# Shaping a minibinder against bacterial single-stranded DNA-binding protein

Our target is a bacterial single-stranded DNA-binding protein, which coats and protects exposed DNA strands. The site we are looking at is a set of largely hydrophobic beta strands beside an arginine-rich loop.

Here is the target: MASLNKIILVGRLTENPEIRTTVDGIPIVRFQLSVERRRIGAAPNGIDVIDVVAWRALAEYISANLSKGQIALVEGRIQNRSYEKNSGGRYYVTEVVANNCVPLDIKKDGKPKQNEKTQEKGKTTEEEIDYLGEDLPF

And here is the starting minibinder, 82 residues long: MEFILNARVIRRSYRRLKRQLRIVEAEGDKRNIQDMRIAVIVFRHAARTTDGGLIYIKIGGFSEKSTRQIERIVNEEIAEDQ

Computed backbone of the complex, before any changes:
Amino acid sequence: MASLNKIILVGRLTENPEIRTTVDGIPIVRFQLSVERRRIGAAPNGIDVIDVVAWRALAEYISANLSKGQIALVEGRIQNRSYEKNSGGRYYVTEVVANNCVPLDIKKDGKPKQNEKTQEKGKTTEEEIDYLGEDLPF
Amino acid sequence: MEFILNARVIRRSYRRLKRQLRIVEAEGDKRNIQDMRIAVIVFRHAARTTDGGLIYIKIGGFSEKSTRQIERIVNEEIAEDQ
């Protein structure tokens, strides 16, 4: 098999994702995922900041469902882009083109207020359980 | 932490991580439980999306205890896949 360009990342969004539209009307969102490195010795953990881009329906989903500080799983492929500087050199940007993005927050008590607005009467569900409630075939 | 894994190692690691989660839940360390639940989700997703090739997995923000538990399981499965 030639190389397989599939990557899965887990980290936190650094800002609220803001959806935009290309001139052709295609939805796009760009955001950064903060992925904390393993601590080495007594030094504070390093942080990798990874650029993520999503298109079309996934962009709409991300902008509607994810916010700054949330933990997310991003699955996609890596893409290098290069730019020419005004001075004539080149610089490179690595980004992940997302195929999927899944919120992974395990909520304690301070759940997003979205549920309260939707559930005026009922503090019904255990929203932490919703993150892990899918059926497992194993 | 980060790994480059084939489908067999992903599936075996997923099964072991589920078993480890039960142990960790019984011990009651809240941070360890949270981290291990996320790891189970990540490996389940990887197992469902693999096409038989390699997947790069990178996870940040876990405690040192959780990281060591997960790395031990995954590295043992890598070794067994030789």

Every structure and binding outcome here comes from a computer prediction, with nothing measured in the laboratory.

At the start, the binder's second strand pairs with the backbone of target Lys6, Ile8 and Val10. Its second helix rests on target Leu73 and Leu104, and its third helix meets target Arg38. Each candidate makes changes to the best binder so far, which we call the baseline.

## Candidate 1

With Gln34Glu, Ile55Val and Gly61Glu, affinity is estimated to be close to that of the starting design, which remains our baseline.

Glu61, in the loop after the binder's second strand, forms a salt bridge with target Arg12 but also sits near the like-charged Glu36. Binder Glu34 reaches target Ile106 and Lys107, while Val55 keeps the old strand contacts. The pose shifts, however, and the second helix loses packing against target Leu73 and Leu104. Gains and losses may cancel.

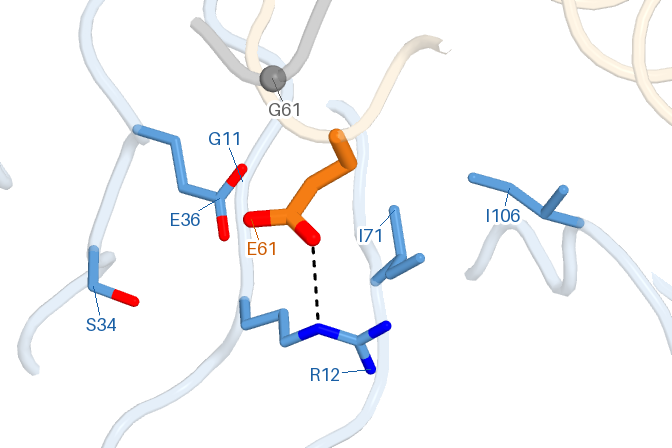
Gly61Glu, with the old residue in gray, the new in orange, and target residues including Arg12, Glu36 and Ile71 in blue. The close-ups each come from a single predicted structure, whose polar contacts are dashed; the text counts only contacts that most of the models share.

## Candidate 2

Where Gln34Leu, Arg37Asp and Arg68Phe are made, predicted affinity plunges.

Replacing binder Arg68 should relieve repulsion from target Arg38, and positions 34 and 37 on the second helix have little contact to lose. The old contacts therefore don't explain the result, and the new complex cannot be placed reliably.

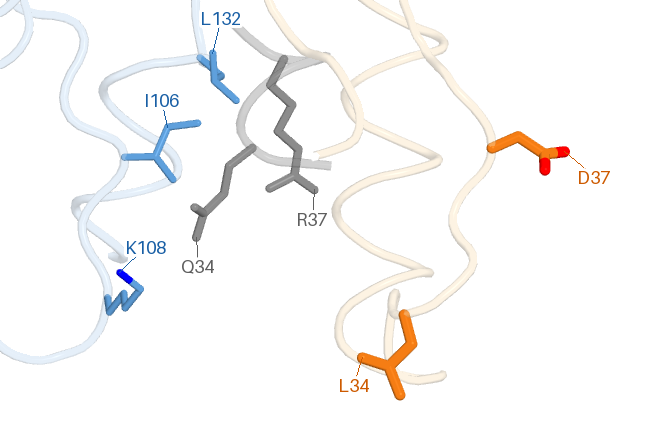
Arg37Asp and Gln34Leu, overlaid on the baseline pose, with target Ile106, Lys108 and Leu132.

## Candidate 3

So, Arg37Lys with Val42Met versus the baseline: the candidate is predicted to bind far more weakly.

No dependable pose emerges. In the baseline, Val42 on the binder's second helix grazes target Ile8, Val10 and Leu73. A longer methionine might crowd that spot, though we cannot separate its effect from the lysine's.

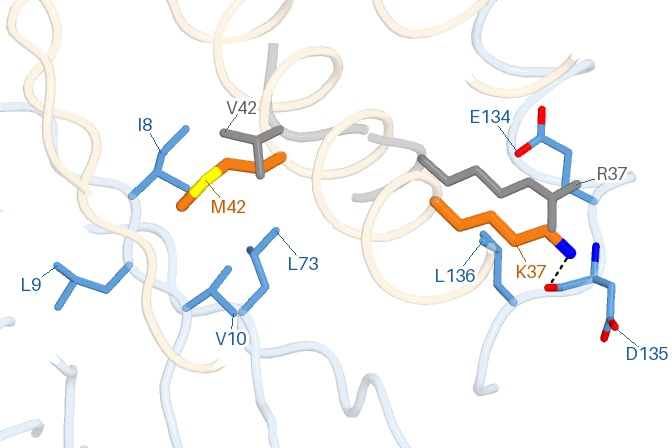
Val42Met and Arg37Lys, with target residues including Ile8, Val10 and Leu73.

## Candidate 4

For Val42Ala with Tyr56Met, affinity is estimated to be higher than the baseline's.

Binder Met56 keeps tyrosine's backbone bonds to target Lys6 and Ile8, along with its packing against Ile7. Binder Ala42 still only brushes the target, but nearby Ile38 now settles onto target Val10 and Leu104. Perhaps the smaller alanine lets the helix seat more closely, although either change could be responsible. We carry both forward.

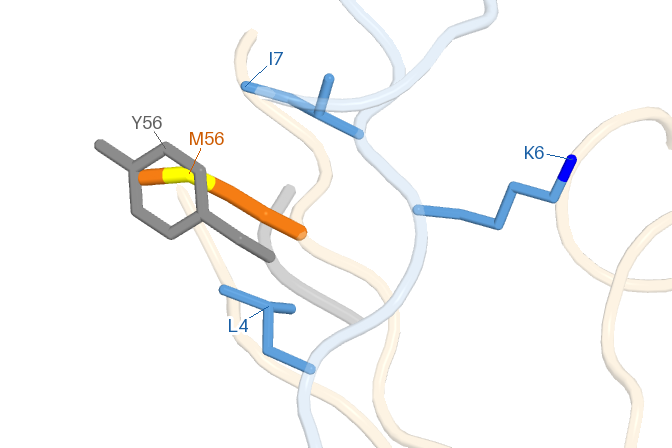
Tyr56Met beside target Leu4, Lys6 and Ile7.

## Candidate 5

Where we have Ile38Leu and Gly61Tyr, computed affinity is essentially preserved.

Binder Gly61 hardly reaches target Glu36, whereas tyrosine spreads over a patch including Arg12, Val35 and Ile71 and hydrogen-bonds to Ser34. Meanwhile, binder Leu38 keeps target Leu104 but trades Val10 and Ile71 for Ile106. One change may offset the other, and neither is kept.

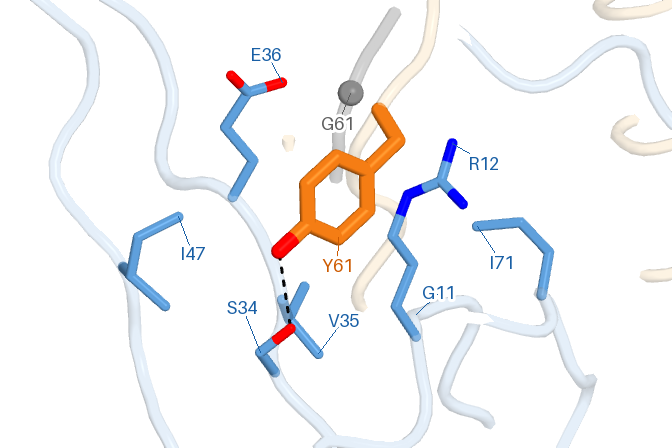
Gly61Tyr among target Arg12, Ser34, Val35, Glu36 and Ile71.

## Candidate 6

Now set Arg11Asn, Ile41Leu and Ala47Tyr against the baseline: modelled binding is much weaker.

In the baseline, binder Ile41 lies against target Leu104 and Tyr131, while binder Arg11 and, faintly, Ala47 meet the target's acidic tail. Leucine's different branching or the lost positive charge could matter, but the new pose is too uncertain to tell.

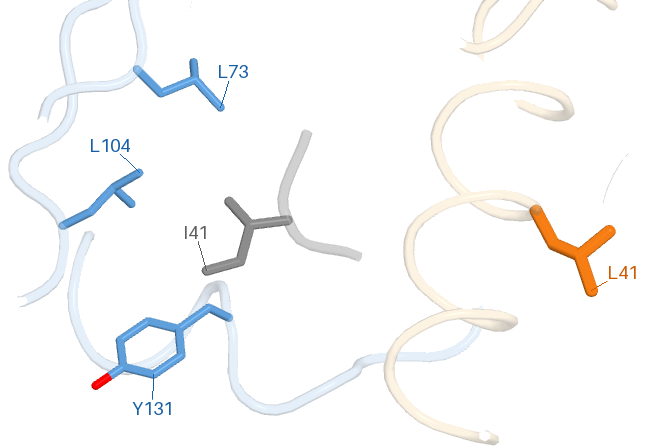
Ile41Leu, superimposed on the baseline pose, with target Leu73, Leu104 and Tyr131.

## Candidate 7

The affinity of the candidate carrying Arg11Val, Ile41Glu and Asp51Tyr is estimated to be far below the baseline's.

Binder Glu41 would put a charge against the target's hydrophobic Leu104, and replacing Asp51 in a binder loop may cost a hydrogen bond to target Asn5. Both are inferences, since we have no trustworthy complex.

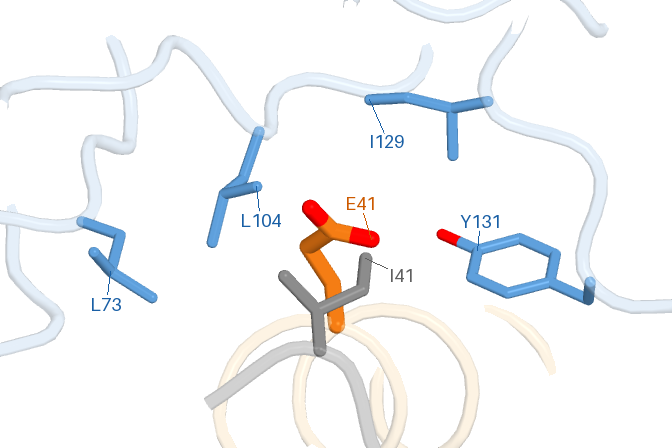
Ile41Glu with target Leu73, Leu104, Ile129 and Tyr131.

## Candidate 8

When Arg48Tyr, Gly52Val and Ile55Trp go in, expected affinity drops sharply.

The binder's placement becomes uncertain. Losing its Arg48 removes a salt bridge to target Glu134, valine may strain the loop where glycine sat, and tryptophan may be too bulky beside target Lys6. Any of these could contribute.

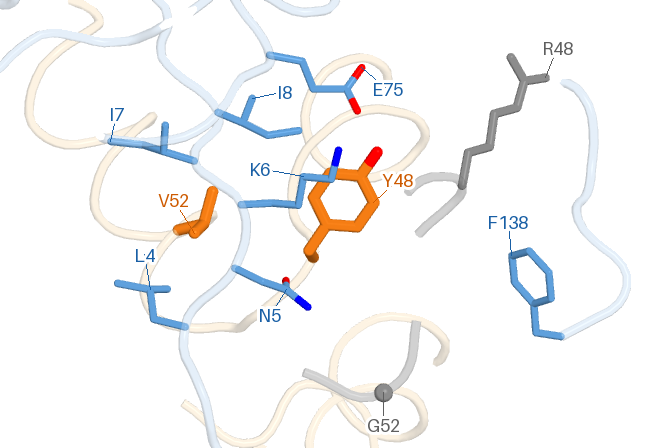
Arg48Tyr and Gly52Val, laid onto the baseline pose, with target residues including Asn5, Lys6 and Glu75.

## Candidate 9

So, Ala47Pro and Met56Arg versus the baseline: predicted binding is far weaker.

There is no convincing pose to inspect, but chemistry offers two suspects. Proline tends to break helices, here the binder's second, and arginine brings a charge to the strand position that covers the target's nonpolar Ile7.

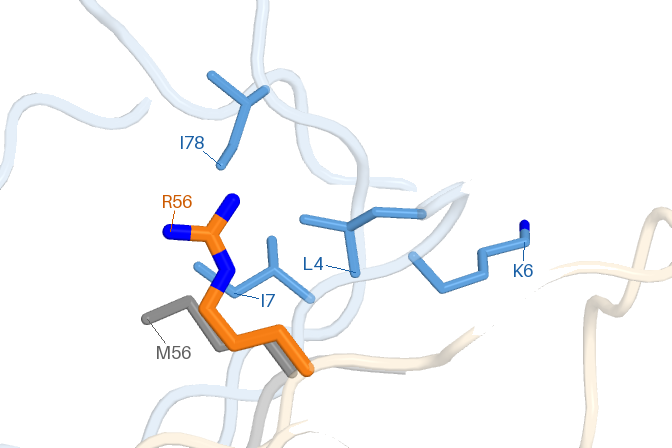
Met56Arg, overlaid on the baseline pose, with target Leu4, Lys6, Ile7 and Ile78.

## Candidate 10

With His45Tyr and Thr67Glu, affinity is estimated to exceed the baseline's.

Binder Tyr45 keeps histidine's contact with target Leu73 and adds Val102. On the binder's third helix, Thr67 only skims target Arg38, whereas Glu67 lies against it and hydrogen-bonds to the backbone of Arg39. A longer, acidic side chain plausibly suits this basic loop. The two changes enter the baseline together.

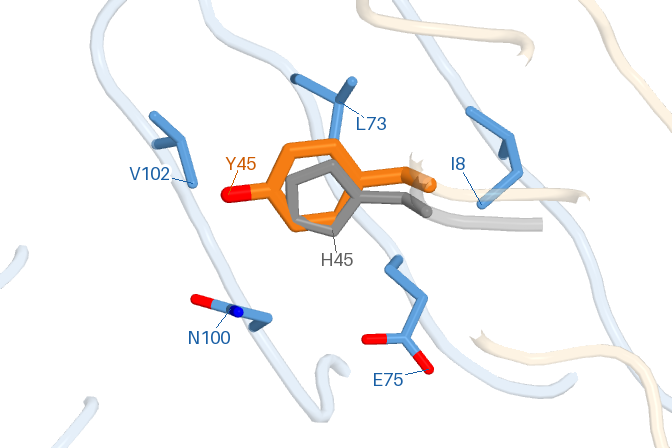
His45Tyr with target Ile8, Leu73, Glu75, Asn100 and Val102.

## Candidate 11

Where Gln34Ser, Tyr45His and Gly61Tyr are made, predicted affinity climbs.

Binder position 34 has no lasting contact before or after, and returning to His45 gives up target Val102. Binder Tyr61, though, covers target Gly11, Arg12, Ser34, Val35, Glu36 and Ile71, with hydrogen bonds to Ser34 and Glu36. A broad ring with a polar tip seems suited to this mixed surface. Still, the same change brought no net gain in candidate 5, so its companions appear to matter. All three changes go forward.

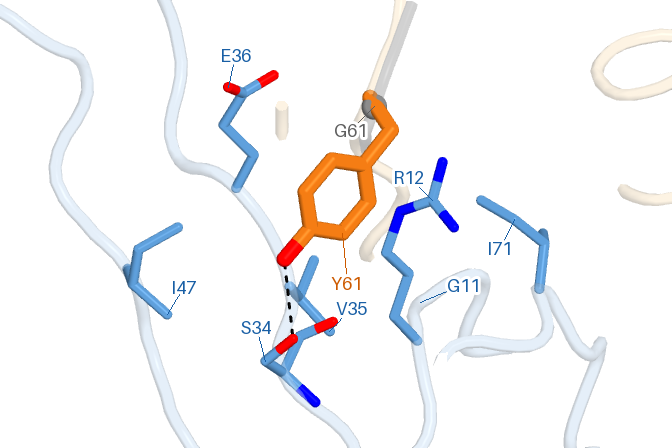
Gly61Tyr with target residues including Gly11, Arg12, Ser34 and Glu36.

## Candidate 12

Compare Arg37Ile plus Lys58Gly with the baseline: the candidate is expected to bind much more weakly.

Binder Arg37 has no steady partner, but Lys58 is central to the paired strand. Its backbone bonds to target Ile8 and Val10, its long side chain lies across Leu9, Val35 and Ile50, and its charge meets Asp48. Glycine removes that side chain and favors strands poorly, which may be why no reliable pose is found.

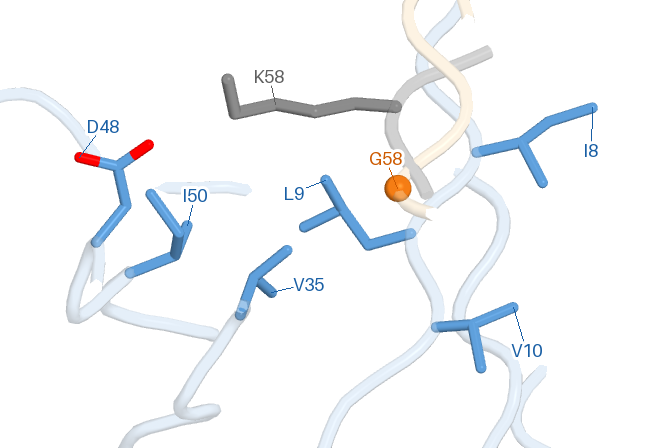
Lys58Gly with target Ile8, Leu9, Val10, Val35, Asp48 and Ile50.

## Candidate 13

For His45Tyr with Met56Tyr, affinity is estimated to be lower than the baseline's.

Binder Tyr45 regains target Val102, but Tyr56 loses methionine's contact with target Leu4. Hydrogen bonds from binder Thr49 to target Lys6 and from binder Phe62 to target Arg39 also disappear. Candidates 4 and 10 make position 56 the likelier cause, without proving it.

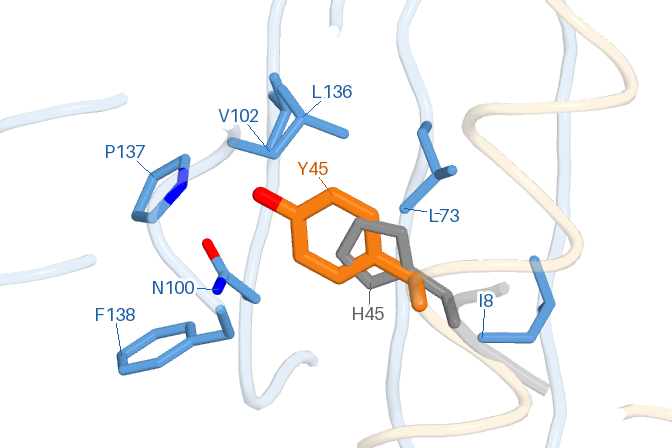
His45Tyr with target residues including Leu73, Asn100 and Val102.

## Candidate 14

Once Arg44Gln and Glu71Asp are made, computed affinity falls.

Binder position 44 has little contact either way. Asp71, on the third helix, keeps the salt bridge to target Arg38 but no longer packs against it, and binder Glu67 loses its own Arg38 packing and its bond to the Arg39 backbone. Aspartate may simply be too short. New contacts near the target's N-terminus apparently don't compensate.

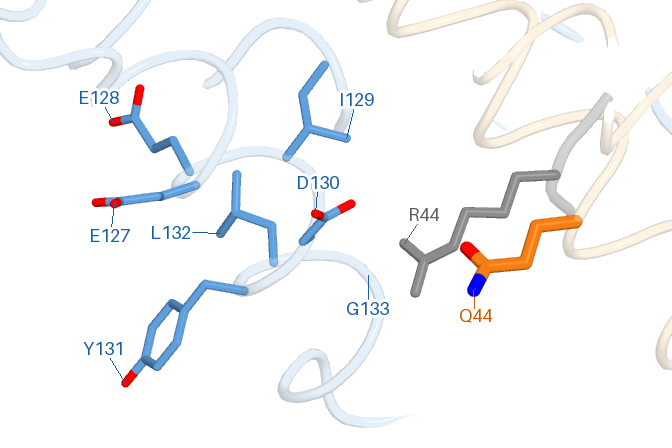
Arg44Gln with the target stretch from Glu127 to Gly133.

## Candidate 15

So, Ile41Leu and Asp51Gln versus the baseline: modelled binding is far weaker.

Binder Leu41 leaves target Leu104 for Leu73 and Glu128. The neutral Gln51 loses aspartate's salt bridge to target Lys6, and binder Thr49 loses its hydrogen bond there too. Both shape and charge may count.

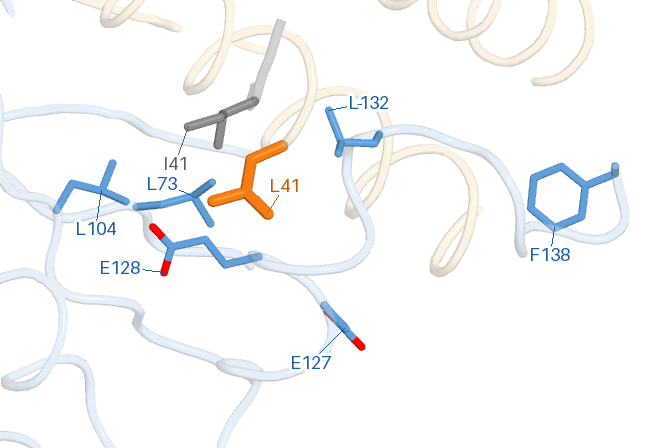
Ile41Leu with target residues including Leu73, Leu104 and Glu128.

## Candidate 16

With Arg37Met, Ile55Phe and Tyr61Asn, estimated affinity lies far below the baseline's.

Of the whole patch under binder Tyr61, asparagine retains only target Glu36. Binder Phe55 adds target Ile8 and Met37 finds no steady partner, while the pose shifts and binder Thr49 loses target Lys6 and Glu75. Losing the tyrosine ring is a plausible cause, as is extra bulk on the strand.

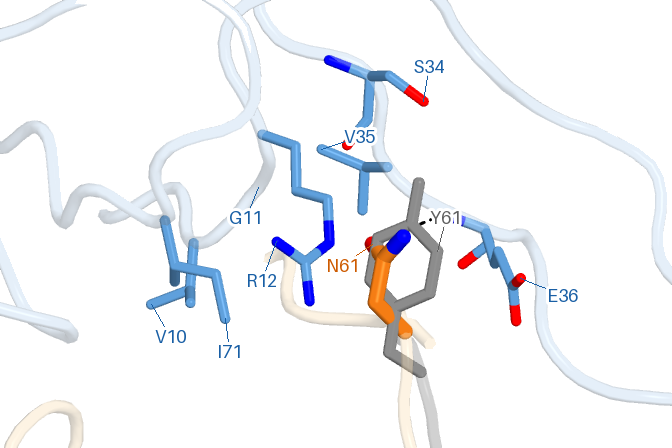
Tyr61Asn with target residues including Arg12, Ser34, Glu36 and Ile71.

## Candidate 17

Where Ala42Leu, Thr50Ala and Ile59Met are made, predicted affinity falls steeply.

The pose is unresolved, so we reason from the baseline. Binder Thr50 has no lasting contact, while Ile59 rests on target Val10, and methionine would sacrifice its strand-friendly branching. Leucine at binder position 42 may cause the crowding we suspected in candidate 3.

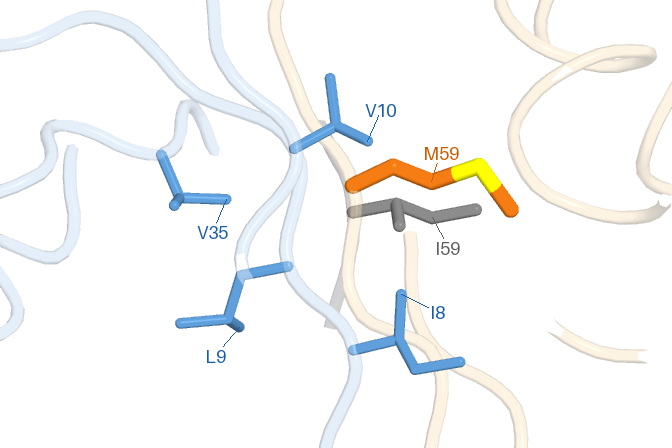
Ile59Met beside target Ile8, Leu9, Val10 and Val35.

## What this target wants

Our best design is candidate 11, predicted to bind far better than the start, with a confidently modelled interface. It carries Gln34Ser, Val42Ala, Tyr56Met, Gly61Tyr and Thr67Glu.

Here is its sequence: MEFILNARVIRRSYRRLKRQLRIVEAEGDKRNISDMRIAVIAFRHAARTTDGGLIMIKIGYFSEKSERQIERIVNEEIAEDQ

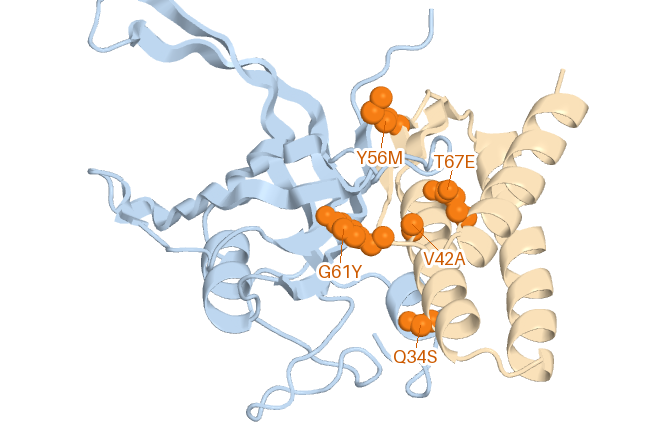
The whole final complex, with the target pale blue, the binder pale orange, and side chains that differ from the start as orange spheres.

Because changes always came in groups, our lessons about single positions are inferences. The predictions favor a binder strand paired with target Lys6 through Val10, carrying a flexible, nonpolar Met56, a long, positive Lys58, and branched aliphatic residues at 55 and 59. On the binder's second helix, they favor isoleucines at 38 and 41 against target Leu104 and a small residue at 42, with His45 sufficient against target Leu73.

Around that core, they favor binder Tyr61 over the patch at target Ser34, an acidic residue at binder position 51 for target Lys6, and glutamates at 67 and 71 for the target's arginine loop. They argue against bulk at binder positions 42 and 55, charge at 41 or 56, shorter side chains at 58, 61 or 71, and proline within the second helix.